# A minibinder on the loops and helices of a ferredoxin

The surface this binder covered belonged to a 4Fe-4S ferredoxin from the Chryseobacterium group. It combined cysteine-bearing loops, short neighboring helices and a stretch of strand, with hydrophobic side chains lying among exposed backbone groups and arginines. The binder had 63 residues, with three helices and a long central loop.

Target sequence: MAEQFEKFNDMEFFVDMQRCIGCHSCEMACAECETNGETSMIHIHYVDRAETIQTTVQVCMHCEDPICANVCPADAITKDEYGIVHTADTSKCIGCANCVIGCPFGVPQIPDESAMLMMKCNMCYDRTSVGLKPMCATVCPSGALTFDTRDNVAKKRPNSTPVNRFIFGKEIVNTKVNIMMPKGSEELKVF

Starting binder: QREAPLRVLREFASLSPEERERLFDSGDGPRLPGPDDDDAPNVFADSPEEAIRILRELGFLPQ

Backbone model:
């Protein structure tokens, strides 16, 4: 119990799309676990299906200074002491979509048929807080999605480096979710 | 639908664990073609429990 709790403080999420096989099992598992199969909080997209079968991921990056929380008029979105940015509190969310507009990664969603409530990844908190992996990482056959410490990732993947610093024009966003990049990378310029 | 993803995984599982890891590290691992419909999943299992069982049987997941 205590050892798992201490390790949880050091745990981060890592995305290595070079390893992705495109099976979408992460989406199925996320939807089943979180919404009875209706909505996934992680999405695998194709970069350009006419040119490549390369994929990319869209999932909450759990920002250090979360814009979605900062623009929420109902204070429905909180970041906890572990750095997890939780999805909207259903008792507070008013469906205004400020978080949808404000997220530089385009992550928050309000499903059309719901009660106008924002939904996004919460790092599978019910699982991760007790030492289990997020379901998306659990069902990933290639290790494209992992939940681990930076030290373990460095040992297992010595030819790449985790990047958690993203540049949007003049804005800098730091995250708890890492994109694995070629060695020597320090940041990802999005635009 | 699941036959194609499963066949690819089984073929990849026939390689040694070291060769599989090398291919994943270099980006030369298998790539499933996307479905004709971007919203249709291209998955190898109907549930997370089935996915875990299959991955364990094939050696991608311990125990």

All structures and binding outcomes here were computational estimates, and none was measured. Each round tested substitutions in the binder against the best design so far.

## The binder's loops and second helix

In round 1, the predicted binding call for R31L was a large loss. Binder R31 had hydrogen-bonded to the backbone of target Q18 and C20 and rested against I53. Leucine has no side-chain donors to make those bonds, which may explain why the variant could not be placed confidently.

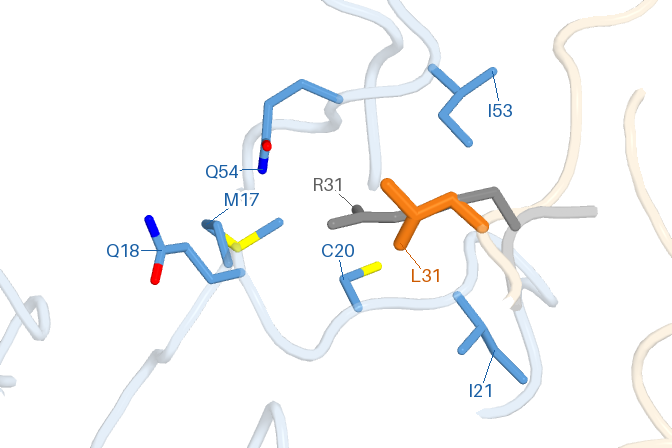
R31L near target Q18, C20 and I53, with the old side chain gray, the new one orange and target residues blue. Dashes in these pictures mark polar contacts in a single prediction; the text counts only contacts that most of the models share.

Round 2 tried F60D, which was predicted to make the binder stick far less tightly. F60, in the binder's tail, had only grazed target P141, yet no reliable pose emerged with aspartate. So light a contact did not explain the size of the loss.

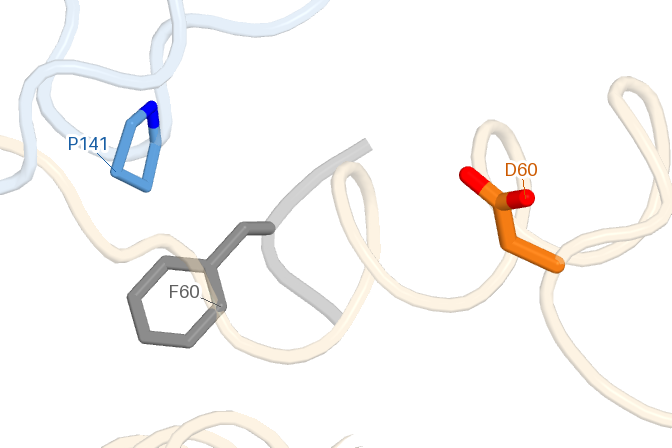
F60D near target P141, overlaid on the earlier pose.

Introduced in round 3, P30L+N42V gave a severely compromised predicted affinity. In the central loop, P30 had leaned on target I21, while N42 had brushed G22, C23 and H24. The variant's placement was uncertain, and neither substitution could be blamed individually.

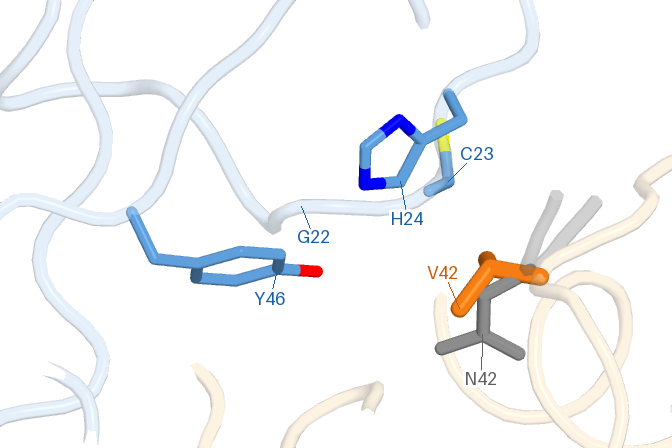
N42V near target G22, C23, H24 and Y46, overlaid on the earlier pose.

The F60K variant of round 4 was modelled as a much weaker binder than the best design so far, with no dependable pose. Since both charges had fared badly in place of the ring beside target P141, the position probably needed hydrophobic character, perhaps partly for the binder's own fold.

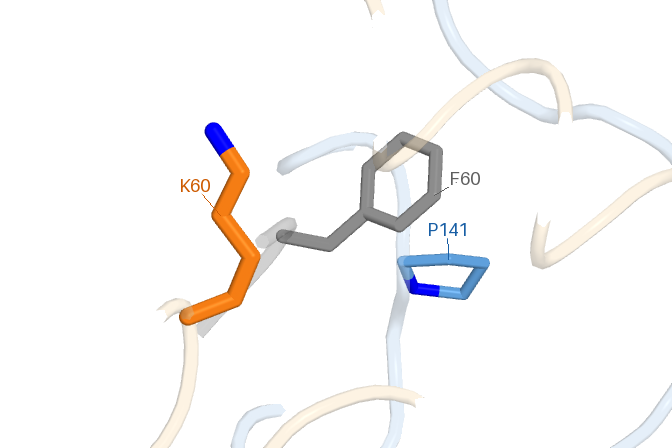
F60K near target P141, overlaid on the earlier pose.

For D25L+L32K in round 5, the takeaway was that predicted binding deteriorated sharply. Binder D25, in the second helix, had formed a salt bridge with target R19 and a backbone hydrogen bond to Q18. Binder L32 had paired its backbone with target I21 and lain against G22 and C23. Either removing the acid or charging the leucine site could have caused the loss of a credible pose.

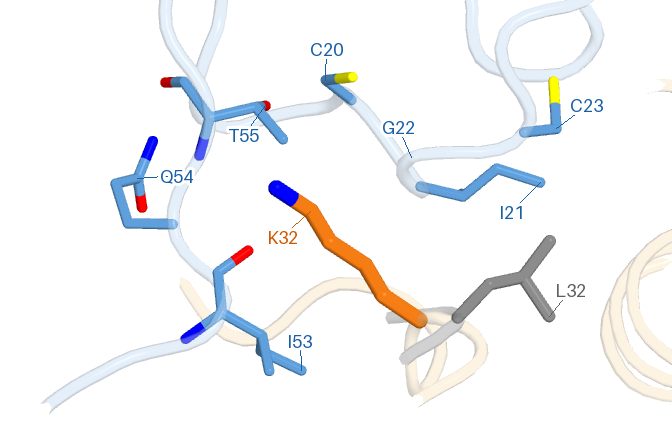
L32K near target I21, G22, C23 and I53, overlaid on the earlier pose.

## The third helix and the tail

In round 6, I52S probably impaired binding, according to the prediction. I52, on the binder's third helix, had sat against target T138, whereas the serine variant had no trustworthy pose. A small polar side chain likely supplied too little greasy surface here.

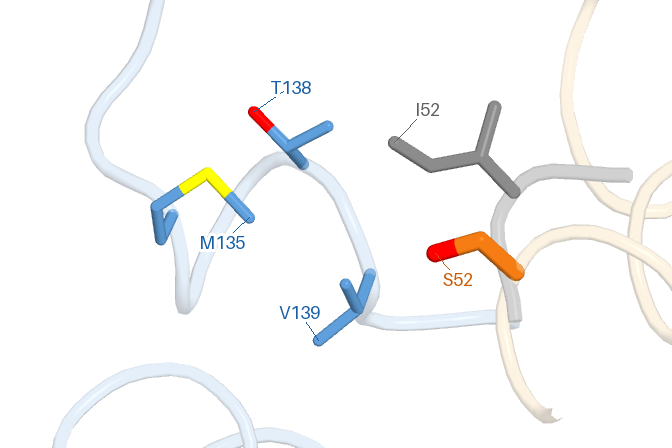
I52S near target M135, T138 and V139.

The computed call for A51F in round 7 was a loss. Binder A51 had touched target V139, and phenylalanine also reached S25. Binder G34 gained a backbone hydrogen bond to target Y46, and I52 met V139. However, binder V43 lost its backbone pairing with target C23 and its contact with H24, and F44 left P141. The bulky ring seemed to gain contact at the neighboring loop's expense.

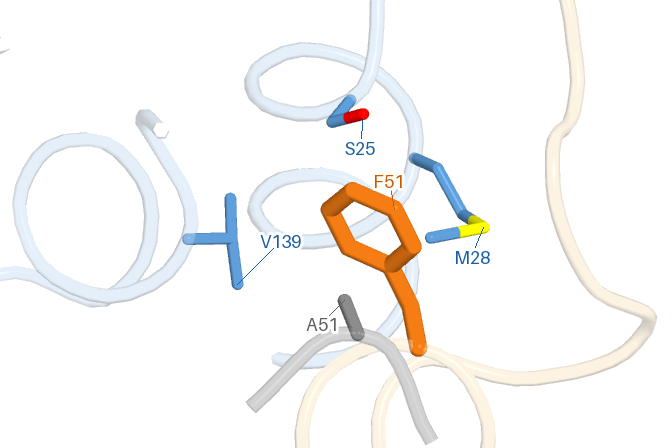
A51F near target S25, M28 and V139.

Put simply, P48A in round 8 was predicted to make the binder stick more tightly. Binder P48 had contacted target M28, A29, E32 and M135. Alanine kept the packing on A29 and added a backbone hydrogen bond to E32, plausibly through the amide hydrogen that proline lacks. Binder I52 and F60 settled onto target V139 and P141, respectively, while A51, L9 and F44 gave up contacts there. P48A was carried forward.

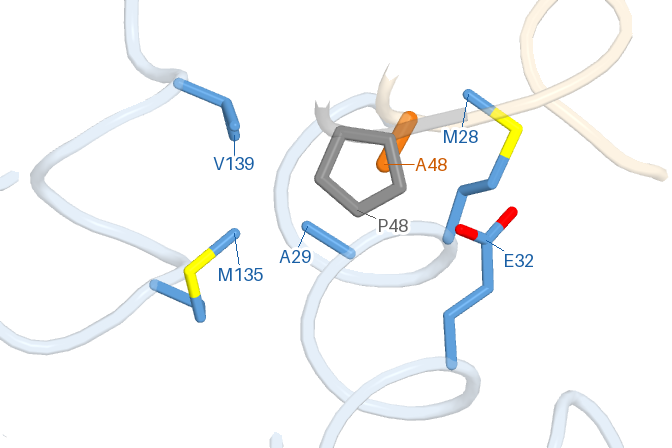
P48A near target M28, A29, E32 and M135.

Introduced into this new background in round 9, F60K gave a greatly reduced predicted affinity. Binder F60 now lay properly against target P141, and lysine again left the pose unresolved. A flexible, charged chain was presumably a poor partner for proline's nonpolar ring.

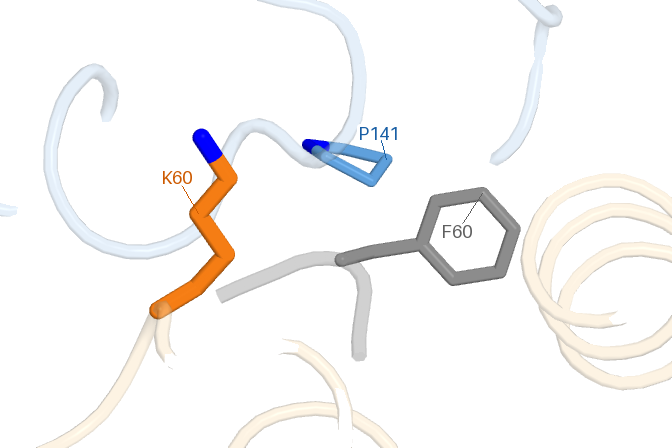
F60K beside target P141, superimposed on the earlier pose.

## The target's R19 and V139 patches

The F12L+G29H variant of round 10 was predicted to be a stronger binder than the best design so far. Neither old residue had touched the target steadily. L12, in the binder's first helix, now met target I21, while H29, in the loop, hydrogen-bonded to the backbone of target Q18 and lay against R19 and I21. Binder P30 lost its contact with I21. Both substitutions were kept, though their contributions could not be separated.

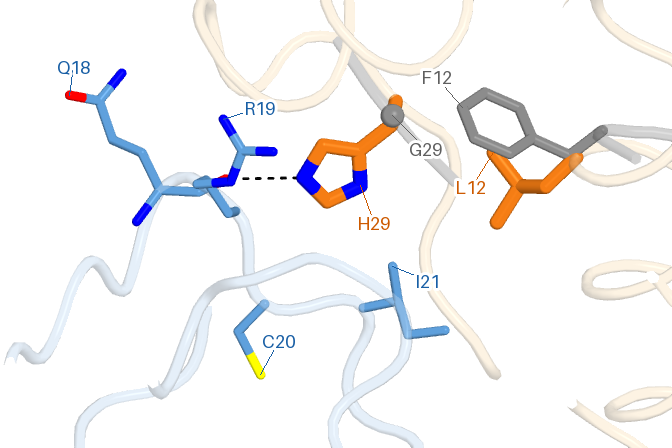
G29H and F12L near target Q18, R19, C20 and I21.

The takeaway for D25H in round 11 was that modelled binding deteriorated greatly. The salt bridge from binder D25 to target R19 vanished, and histidine found no steady partner. The pose shifted, pulling binder L12, P35 and I52 off target I21, Y46 and V139, respectively. The negative charge had apparently helped hold the whole binder in register.

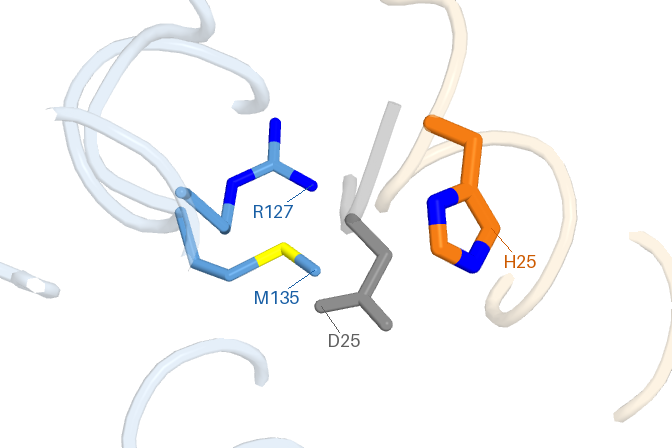
D25H with target R127 and M135, the old binder overlaid on the new pose.

In round 12, I52M probably made no difference to predicted binding. Methionine preserved the binder's contact with target V139 and extended to M135, but was not retained. Together with the serine result, this suggested that a sizeable hydrophobic side chain mattered more than its exact shape.

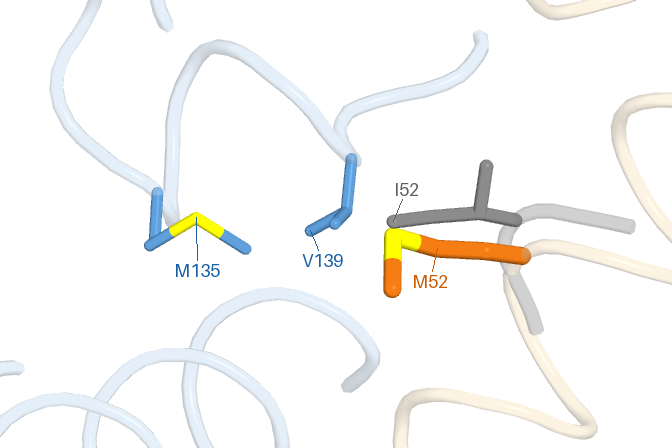
I52M near target M135 and V139.

The predicted call for L32E in round 13 was a heavy loss, with no convincing pose. Binder L32 had packed against target I21 and C23 while pairing backbones with I21. Glutamate could in principle make the same backbone bond, so the likelier problem was a charge on a nonpolar patch. This also fitted the earlier pair containing L32K.

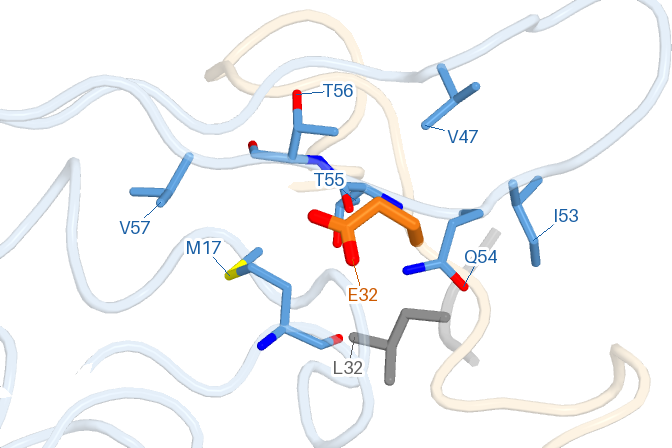
L32E with target M17, V47, I53 and T55, overlaid on the earlier pose.

Round 14 tested S26K, which was expected to make the binder stick much less tightly. S26, in the binder's second helix, had made a backbone hydrogen bond to target Q18, and the lysine variant could not be positioned reliably. Losing a side chain would not itself remove a backbone bond, so the contacts left the cause unclear.

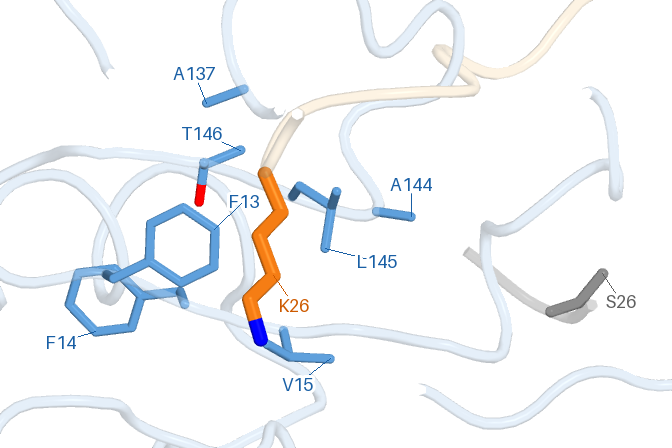
S26K with target F13, F14, V15 and L145, overlaid on the earlier pose.

Introduced in round 15, H29L gave a badly compromised computed affinity. Leucine still lay against target R19 and I21 but could not reproduce histidine's hydrogen bond to the Q18 backbone. Binder F24 also left target I21, and a salt bridge gained between binder D38 and target R49 did not compensate. Histidine's polar ring therefore appeared to offer something that packing alone could not.

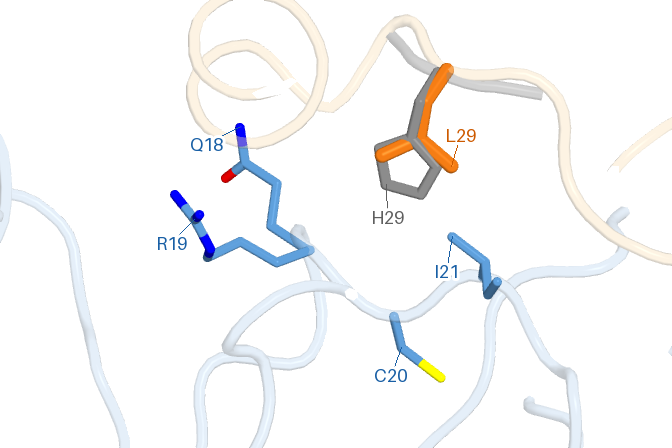
H29L near target Q18, R19, C20 and I21.

## The central loop near target Y46 and R49

The G34F variant of round 16 was about level with the best design so far in predicted binding. Glycine had scarcely reached target Y46 and I53, whereas phenylalanine covered both and R49. Binder N42 gained a hydrogen bond to the target C23 backbone and contact with M28, while binder P35 lost its backbone bond to target R49. The extra contact brought no net benefit, and glycine stayed.

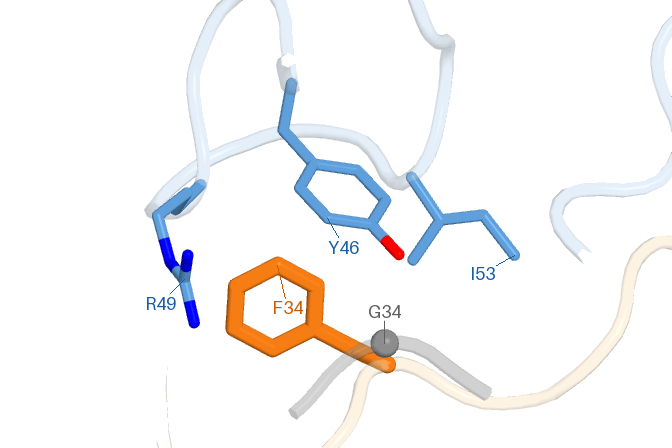
G34F near target Y46, R49 and I53.

For N42P in round 17, the takeaway was that predicted binding improved, and the substitution was kept. Neither asparagine nor proline touched the target steadily, but the backbone hydrogen bond to target R49 passed from binder P35 to D37. Proline may have stiffened the loop in a useful shape, although the contacts alone did not explain the gain.

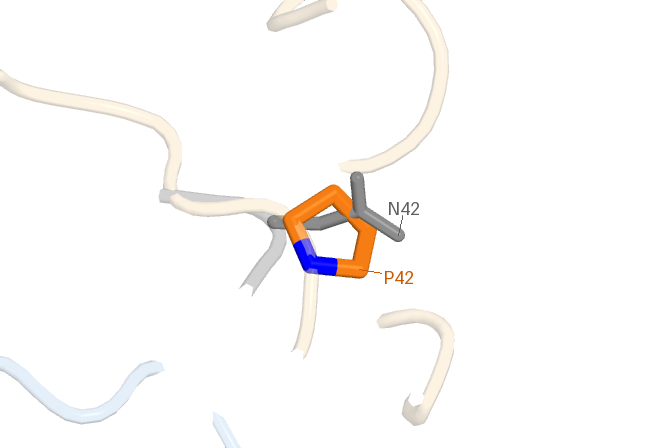
N42P, with no target residue close enough to be drawn.

## The whole interface

The best design overall carried F12L+G29H+N42P+P48A. It was predicted to bind far better than the starting binder, with a confidently modelled interface.

Final binder: QREAPLRVLRELASLSPEERERLFDSGDHPRLPGPDDDDAPPVFADSAEEAIRILRELGFLPQ

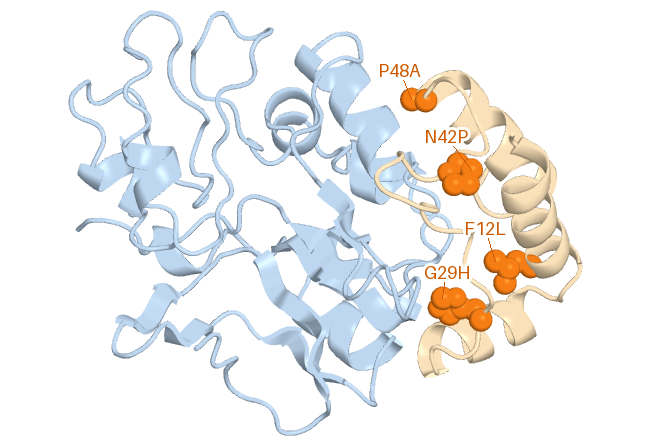
The final complex, with the target pale blue, the binder pale orange and the side chains that differ from the start as orange spheres.

Around target Q18 to C23, the predictions favored specific polar contacts beside hydrophobic packing. They called for an acid at binder position 25 to meet target R19, and for the hydrogen-bond donors H29 and R31 to reach the target backbone. Binder L32 supplied a nonpolar side chain against target I21 and C23, with binder L12 and F24 also covering I21.

Along the target's helices and around P141, the predictions favored alanine at binder position 48, with its backbone free to bond to target E32, a small residue at 51, isoleucine or methionine at 52, and phenylalanine at 60. They also favored proline at 42, away from direct contact. They argued against charges at binder positions 32 and 60, lysine at 26, serine at 52, a bulky ring at 51, and removing the polar groups at 25, 29 or 31, even where a replacement kept the packing.